# Nanobody substitutions against a polymerase beta nucleotidyltransferase domain

The target was a polymerase beta nucleotidyltransferase domain-containing protein from the Bacteroidota/Chlorobiota group.

Target sequence: MILSDTEKENIIRVISRKIDGRLKIFIYGSRIRNIASKESDIDILILSEKTISNEAIRKIKIELSESLGGTKIDIVQSTFDSKSPFVQLIEDDAVLIWERT

Starting nanobody, numbered sequentially: QVQLVETGGGLVQAGGSLRLSCAASGNISDIYFIGWFRQAPGKQRELVAAIRGEYTRFYADSVKGRFTISRDNTKGSVYLQMNSLKPEDTAVYYCAAVRASNLNNADIYWGRGTQVTVSS

Folding the sequences together gives this model.
Amino acid sequence: MILSDTEKENIIRVISRKIDGRLKIFIYGSRIRNIASKESDIDILILSEKTISNEAIRKIKIELSESLGGTKIDIVQSTFDSKSPFVQLIEDDAVLIWERT
Amino acid sequence: QVQLVETGGGLVQAGGSLRLSCAASGNISDIYFIGWFRQAPGKQRELVAAIRGEYTRFYADSVKGRFTISRDNTKGSVYLQMNSLKPEDTAVYYCAAVRASNLNNADIYWGRGTQVTVSS
């Protein structure tokens, strides 16, 4: 995975302080495949207790991009009880970086 | 609304190739995921391949190395190149799209499907 410990800590901090309850944060995409650069998009999957509002997601993206040097941030979200086949597809290709019970 | 039309299905011998096309129309600028599912008789519909954005592609393990998904952003079309086909690939293939990054609230838009039959 092409992310520093500092970058992971920033991602965890920004997301976790805005979302209550059970939470999992995953990284997926090119950063997992070790073919990305530091300029590559950061693809994030969030699993949460309740759906996160579009406005909260937008604010999280802005704050993360600013704290990570303008890097483009993409966020996919779902809840833990989701039956979406796209969630399972992403999760199977993702690395869990942090969780809260 | 998003409308999806699949073409390119048919009958092919084992070891052969087919290329499926999915033409997307309507409000397609916000498509977040687009991809292919298949359903064999008596089985559940399963995800085969999907694209998110320009570079991120996903494949089911059963098709890795044989199938390639691609997208023509200028036409809004998505393609599935199927090589080294096996009788087990026989199914109805459906194009599917999701317009939102919140997967709990997102409707999945389905095409009508196209039959692929691989004979031994």
């Amino acid at each position: 995975m092409i992310l520093s410990d500092t970058e992971k800590e920033n991602i965890i901090r920004v997301i976790s302080r805005k979302i209550d309850g059970r939470l999992k944060i995953f990284i997926y995409g090119s950063r997992i495949r070790n073919i990305a650069s530091k300029e590559s998009d950061i693809d994030i999957l969030i699993l949460s207790e309740k759906t996160i509002s579009n406005e909260a997601i937008r604010k999280i993206k802005i704050e993360l991009s600013e704290s990570l040097g303008g890097t483009k941030i993409d966020i996919v979200q779902s809840t833990f009880d989701s039956k979406s086949p796209f969630v399972q597809l992403i999760e199977d290709d993702a690395v869990l970086i942090w969780e809260r019970t | 609304q998003v409308q999806l039309v699949e073409t390119g299905g048919g009958l092919v011998q084992a070891g052969g190739s087919l290329r499926l096309s999915c033409a997307a129309s309507g409000n397609i600028s916000d498509i977040y995921f687009i991809g292919w599912f298949r359903q064999a008789p008596g089985k559940q519909r399963e995800l085969v391949a999907a694209i998110r954005g320009e570079y991120t592609r996903f494949y089911a393990d059963s098709v890795k190395g044989r199938f390639t998904i691609s997208r023509d952003n200028t036409k809004g079309s998505v393609y599935l190149q199927m090589n080294s086909l096996k009788p087990e690939d026989t199914a109805v293939y459906y194009c599917a799209a999701v317009r939102a990054s919140n997967l709990n609230n997102a409707d999945i838009y389905w095409g009508r499907g196209t039959q692929v039959t691989v004979s031994s």

Every structure and effect described here was predicted, and none was measured.

## Ser101Trp

Ser101Trp, in the binder's CDR3, weakened the modelled interaction. Serine had formed a backbone-to-backbone hydrogen bond with Gln77 in a target strand. The tryptophan candidate could not be placed reliably, so crowding of that pairing by the large ring was only a possible explanation.

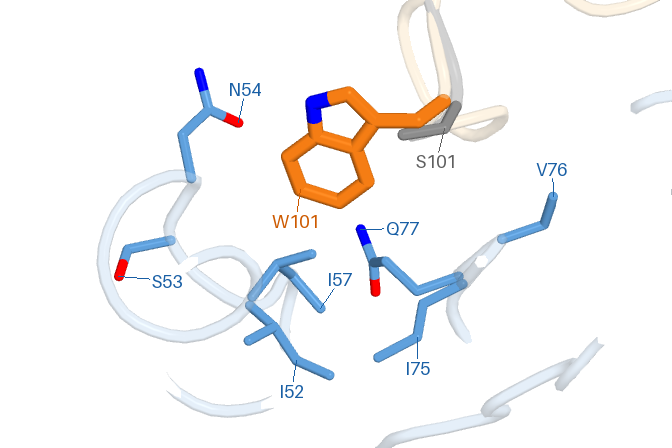
Ser101Trp near target Ile75, Val76 and Gln77, with the old side chain gray, the new one orange and target residues blue. Each close-up shows one of several predicted models, with close polar atoms joined by dashes; a bond that most other predictions lack is treated as absent in the text.

## Leu103Lys

The CDR3 substitution Leu103Lys was computed to be strongly unfavorable. Leucine had rested against target Val76, Phe86 and Val87 while its backbone paired with Gln77. No dependable binding arrangement emerged with lysine, whose charge was probably costly to bury among those nonpolar residues.

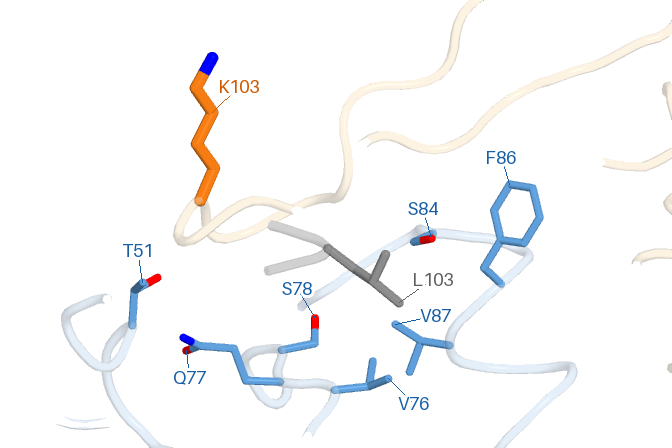
Leu103Lys, overlaid on the earlier design's pose, near target Val76, Phe86 and Val87.

## Phe58Trp

With Phe58Trp in CDR2, the modelled interaction was essentially unchanged. Phenylalanine had contacted target Tyr28, Leu89, Ile90 and Asp93. Tryptophan kept all but Tyr28, and binder Tyr32 stopped packing against target Asp74. The larger ring offered no evident advantage and was not retained.

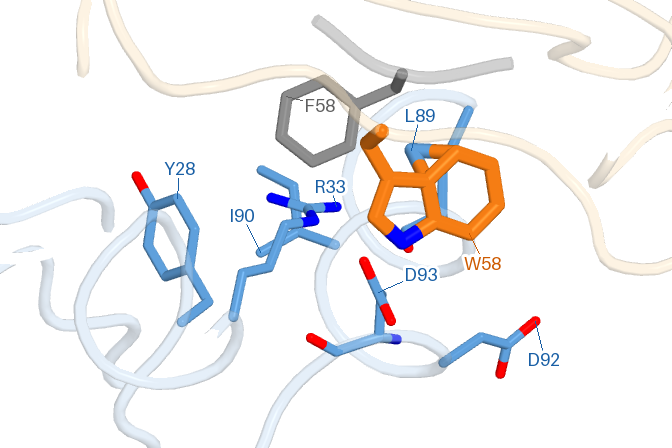
Phe58Trp beside target Tyr28, Leu89, Ile90 and Asp93.

## Tyr32Asn

Tyr32Asn, in CDR1, was computed to be neutral and was not adopted. Tyrosine had hydrogen-bonded to target Asp74 and lain against Asp74 and Val76, whereas the shorter asparagine made no lasting contact. Binder Arg52 lost its salt bridge to target Asp43 but reached Val76, and binder Lys64 formed a salt bridge with target Asp93. These gains may have offset the losses.

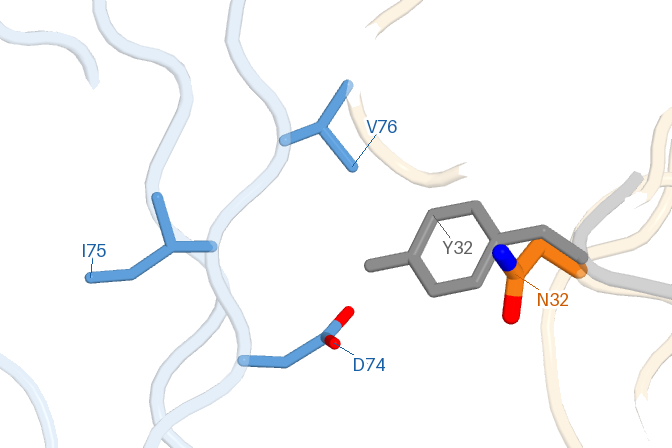
Tyr32Asn beside target Asp74, Ile75 and Val76.

## Asn105Ser

The predicted stability of the complex held level with Asn105Ser, and the baseline stayed. This CDR3 asparagine had only grazed target Thr51, and serine had no persistent partner, so little appeared to be at stake.

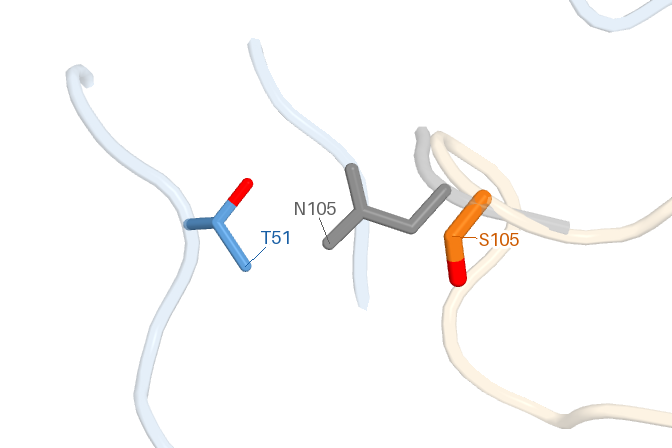
Asn105Ser near target Thr51.

## Arg52Ile + Asn102Asp

Arg52Ile + Asn102Asp was predicted to destabilize the complex severely. In CDR2, Arg52 had formed salt bridges with target Asp43 and Asp74 and a hydrogen bond with Tyr28. In CDR3, Asn102 had leaned on target Gln77. The candidate's placement was uncertain. Removing the positive charge between the aspartates was a plausible cause, but its effect could not be separated from that of Asn102Asp.

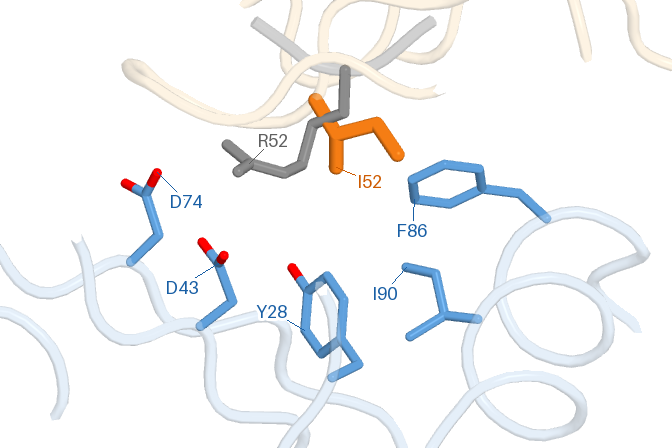
Arg52Ile near target Tyr28, Asp43 and Asp74.

## Val98Phe + Leu103Phe

The CDR3 pair Val98Phe + Leu103Phe gave a weaker modelled interaction. Both original residues had touched target Phe86, with Leu103 also reaching Val76 and Val87. The candidate yielded no trustworthy pose. Two rings may have overfilled this hydrophobic region, although neither could be blamed individually.

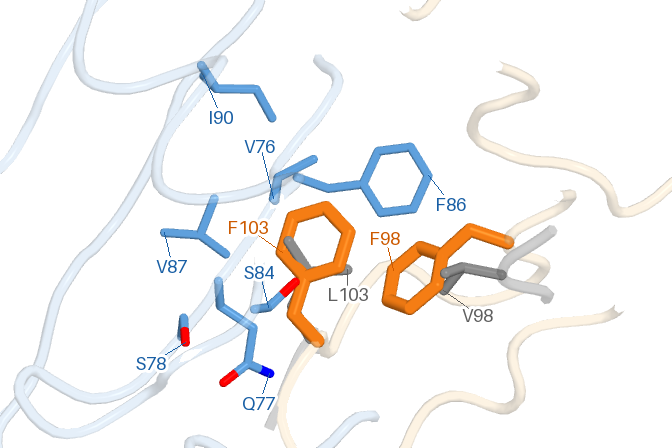
Val98Phe + Leu103Phe around target Val76, Phe86 and Val87.

## Arg52Lys

Arg52Lys strengthened the modelled interaction and became the baseline. Lysine preserved the salt bridges to target Asp43 and Asp74, and it packed against Tyr28 where arginine had made a hydrogen bond. Its compact charged tip may have fitted between the aspartates more comfortably than arginine's broad, flat group.

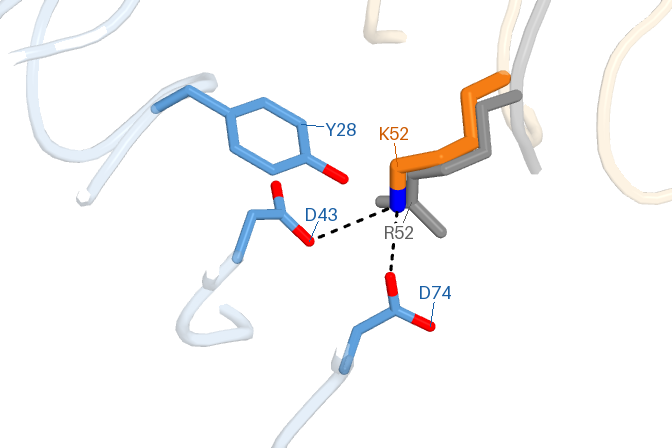
Arg52Lys with target Tyr28, Asp43 and Asp74.

## Ser101Tyr

Ser101Tyr was computed to be unfavorable. The backbone hydrogen bond to target Gln77 survived and the ring gained no partner, so the contacts did not explain the decline. Together with the tryptophan result, it suggested that aromatic bulk was poorly accommodated here.

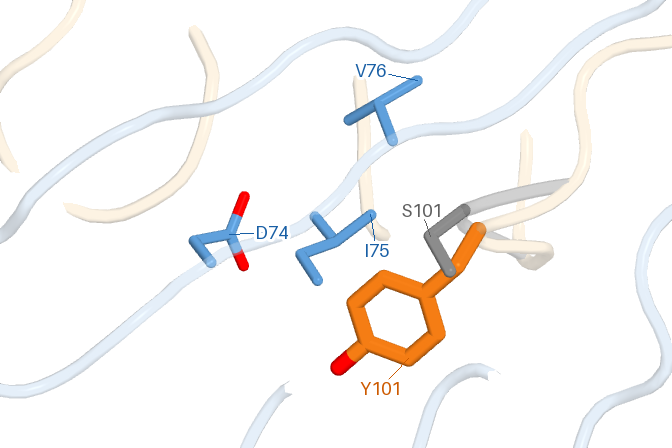
Ser101Tyr near target Asp74, Ile75 and Val76.

## Phe58Leu

Phe58Leu was predicted to stabilize the complex greatly and was carried into the baseline. Leucine kept the contacts with target Leu89, Ile90 and Asp93 but gave up Tyr28, while binder Thr56 gained a hydrogen bond to target Asp43. The smaller hydrophobic side chain may have let CDR2 settle more snugly against the target than either phenylalanine or tryptophan had allowed.

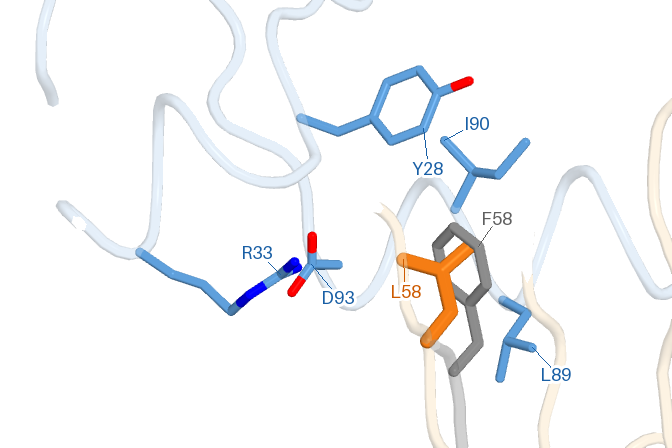
Phe58Leu beside target Tyr28, Leu89, Ile90 and Asp93.

## Tyr55Phe + Leu58His

The modelled interaction became much weaker with Tyr55Phe + Leu58His in CDR2. Tyr55 had only brushed target Ser30, Ile35 and Ser40, and phenylalanine made no regular contact. His58 retained target Leu89 but lost Ile90 and Asp93. New hydrogen bonds from binder Asn104 to target Ser78 and the Thr79 backbone did not compensate. A polar ring on a largely nonpolar helix face seemed the likelier problem, though it was not tested alone.

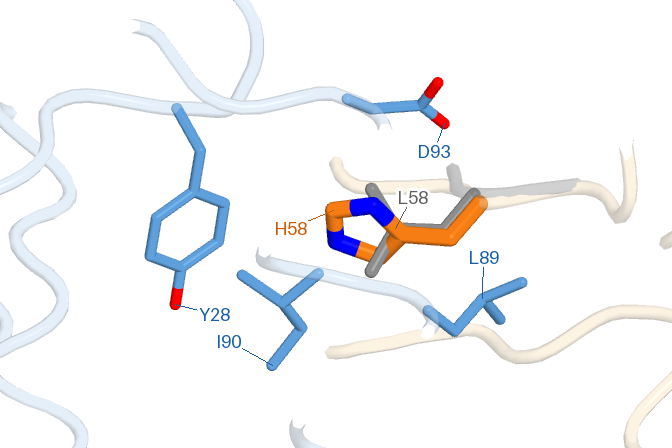
Leu58His beside target Tyr28, Leu89, Ile90 and Asp93.

## Asn104Asp

Asn104Asp, in CDR3, made no appreciable difference to the modelled interaction and was set aside. Asparagine had hydrogen-bonded to and rested on target Thr79. Aspartate did the same, adding a hydrogen bond to Thr51 and packing against Ser78. The cost of taking a charged group partly out of water may have cancelled those additions.

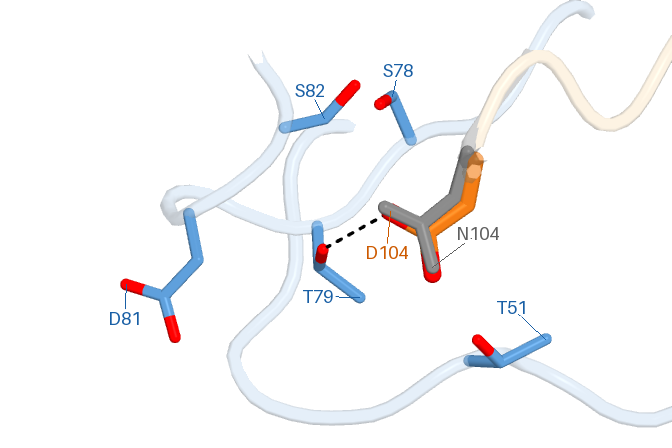
Asn104Asp near target Thr51, Ser78 and Thr79.

## Tyr55Arg + Ala100Ser

Tyr55Arg + Ala100Ser was computed to be favorable, and both substitutions entered the baseline. Arg55 only skimmed target Ser40, one of the residues tyrosine had brushed. Neither alanine nor serine at CDR3 position 100 held a target contact, and binder Phe33 lost its packing against target Val76. The contacts did not account for the gain or show which substitution produced it.

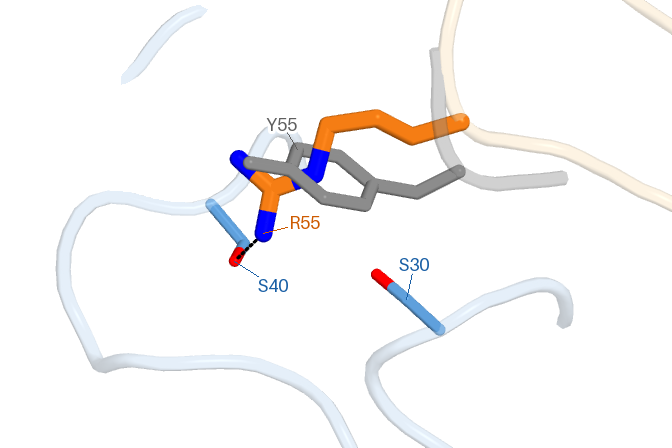
Tyr55Arg near target Ser30 and Ser40.

## Tyr32Asn + Asn104Arg

A large destabilization was predicted for Tyr32Asn + Asn104Arg. Asn32 lost tyrosine's hold on target Asp74 and barely reached Val76. Arg104 kept its interactions with target Thr79 and added a salt bridge to Asp81, but lost the backbone hydrogen bond to Ser78 that Asn104 made in this baseline.

Elsewhere, binder Lys52 lost its bonds to target Tyr28 and Asp43, binder Ala50 left target Phe86, and binder Lys64 approached the like-charged target Arg33. This suggested a wider shift of the interface. Tyr32Asn had been neutral alone, but on an earlier baseline, so the damage could not be assigned to Arg104.

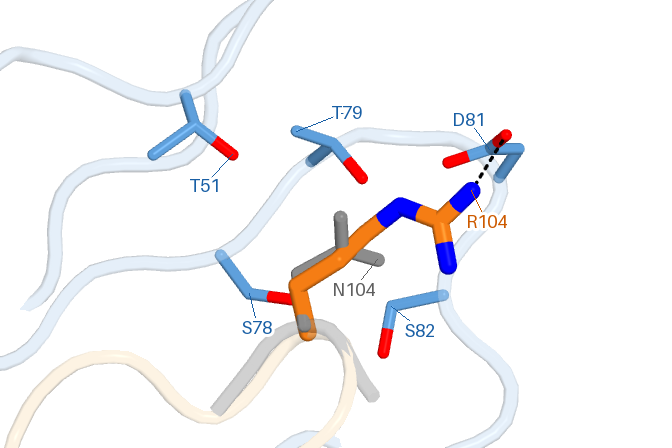
Asn104Arg near target Ser78, Thr79 and Asp81.

## Asn104Asp

On the updated baseline, Asn104Asp was computed to be neutral and was not kept. Aspartate extended asparagine's contacts with target Ser78 and Thr79, hydrogen-bonding to both, to the Thr79 backbone and to Thr51. Binder Phe33 regained target Val76, while binder Leu58 lost target Asp93. As before, a richer polar network brought no predicted benefit.

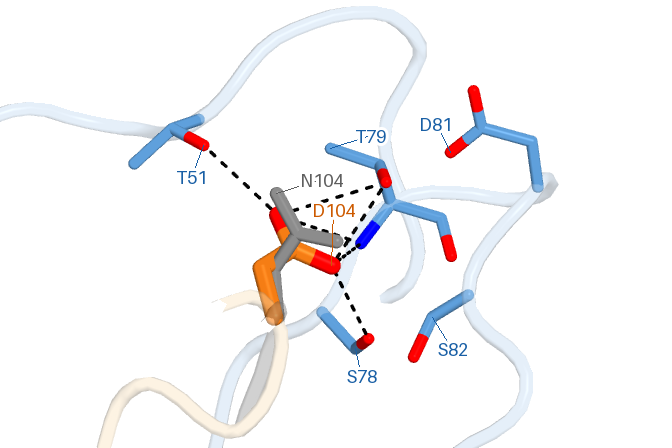
Asn104Asp among target Thr51, Ser78, Thr79 and Asp81.

## Arg57Gln

Arg57Gln, in CDR2, left the modelled interaction about as strong as before, and arginine stayed. Its backbone had hydrogen-bonded to target Arg33, whereas glutamine made no sustained contact. Neighboring binder Leu58 also lost target Asp93 and Tyr28, the latter a contact it had recovered in this baseline. These contacts apparently contributed little.

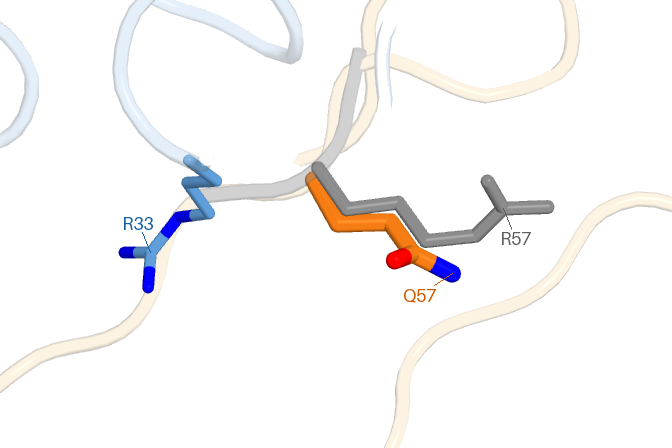
Arg57Gln beside target Arg33.

## Ser101Leu + Asn102Trp

Ser101Leu + Asn102Trp was computed to be highly unfavorable. Leu101 preserved the backbone bond to target Gln77, Trp102 extended asparagine's packing on Gln77 to Thr51 and Ser78, and binder Lys52 gained packing against target Tyr28. The contacts therefore offered no explanation. The result was consistent with the earlier penalties for enlarging Ser101, but Trp102 could also have been responsible.

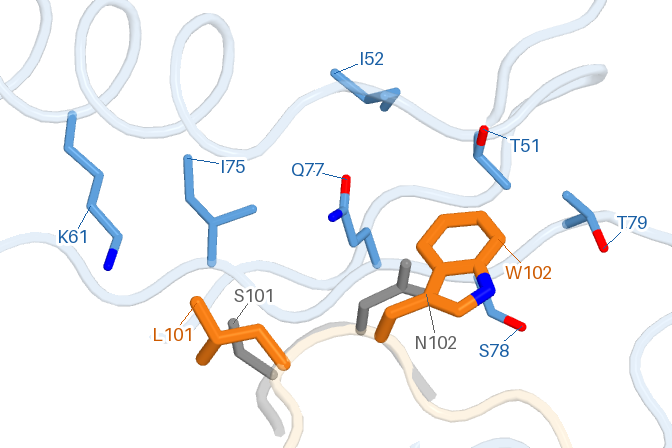
Ser101Leu + Asn102Trp near target Thr51, Ile75, Gln77 and Ser78.

## Arg55Tyr

The reversion Arg55Tyr neither strengthened nor weakened the modelled interaction appreciably, so the baseline stood. Arginine's faint contact with target Ser40 disappeared, and tyrosine found no stable partner. Because Ser100 remained, this hinted that Ala100Ser had supplied much of the earlier paired gain, perhaps through the shape of CDR3.

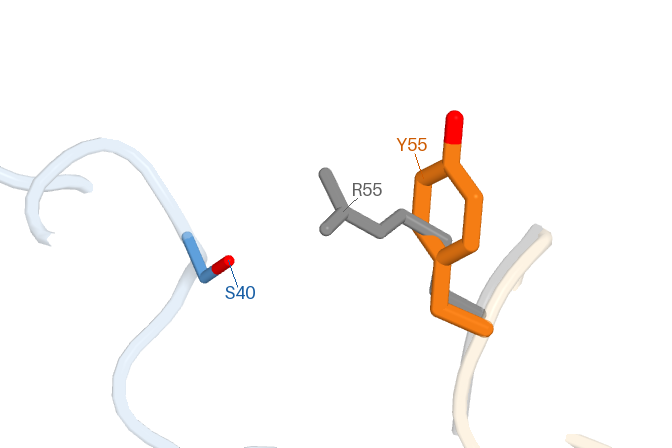
Arg55Tyr near target Ser40.

## Asn104Tyr

Asn104Tyr had little effect on predicted stability and was not adopted. Tyrosine gave up asparagine's hydrogen bonds to target Ser78 and Thr79 but lay against Thr51 and Thr79, and binder Phe33 regained target Val76. Packing appeared able to replace hydrogen bonding at this position.

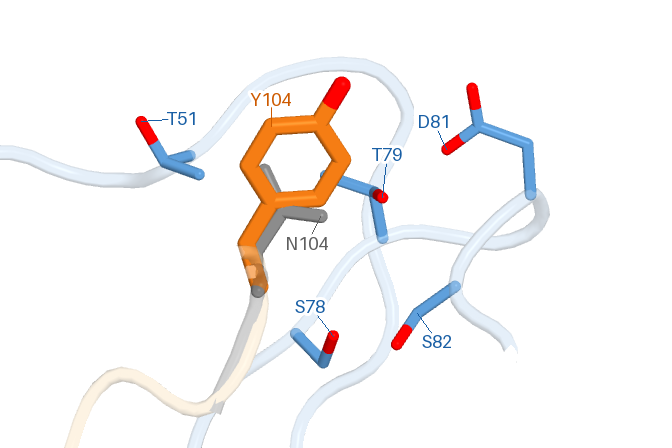
Asn104Tyr near target Thr51, Ser78 and Thr79.

## The resulting design

The best design carried Arg52Lys + Tyr55Arg + Phe58Leu + Ala100Ser. Its modelled interaction was much stronger than that of the starting nanobody, and its interface was predicted with confidence.

Final sequence: QVQLVETGGGLVQAGGSLRLSCAASGNISDIYFIGWFRQAPGKQRELVAAIKGERTRLYADSVKGRFTISRDNTKGSVYLQMNSLKPEDTAVYYCAAVRSSNLNNADIYWGRGTQVTVSS

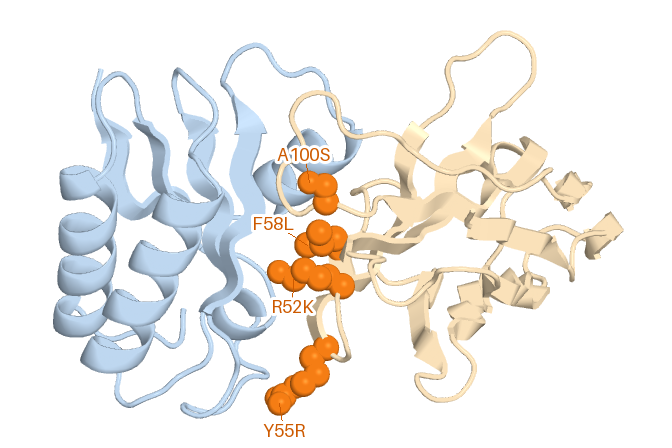
The whole final complex, with the target pale blue, the binder pale orange and the side chains that differ from the start as orange spheres.

## What the predictions favored

The predictions favored a moderately sized hydrophobic surface against the target helix bearing Pro85, Phe86, Val87, Leu89 and Ile90. Binder Phe33, Ala50, Leu58, Val98 and Leu103 covered it, together with framework Phe37 and Leu47. Leucine at position 58 gave the clearest single gain, ahead of phenylalanine and tryptophan, while a pair containing histidine there fared badly. Leucine was also preferred at 103, where lysine was heavily penalized and phenylalanine was unfavorable in combination with Phe98.

At target Asp43 and Asp74, the predictions favored a positive charge from binder position 52, with lysine ahead of arginine. Binder Thr56 and Tyr32 added hydrogen bonds to these aspartates, although Tyr32 was replaceable on the starting design. Along the target strand at Gln77, the preferred CDR3 paired through the backbones of residues 101 and 103 and kept a small serine at 101. Serine at 100 was tentatively favored.

Binder positions 55, 57, 104 and 105 tolerated the single substitutions tried without improving, and extra contacts at 104 did not raise predicted affinity. The changes the predictions argued against were charge at 103, bulk at 101 and, on the evidence of a paired substitution, loss of the positive charge at 52.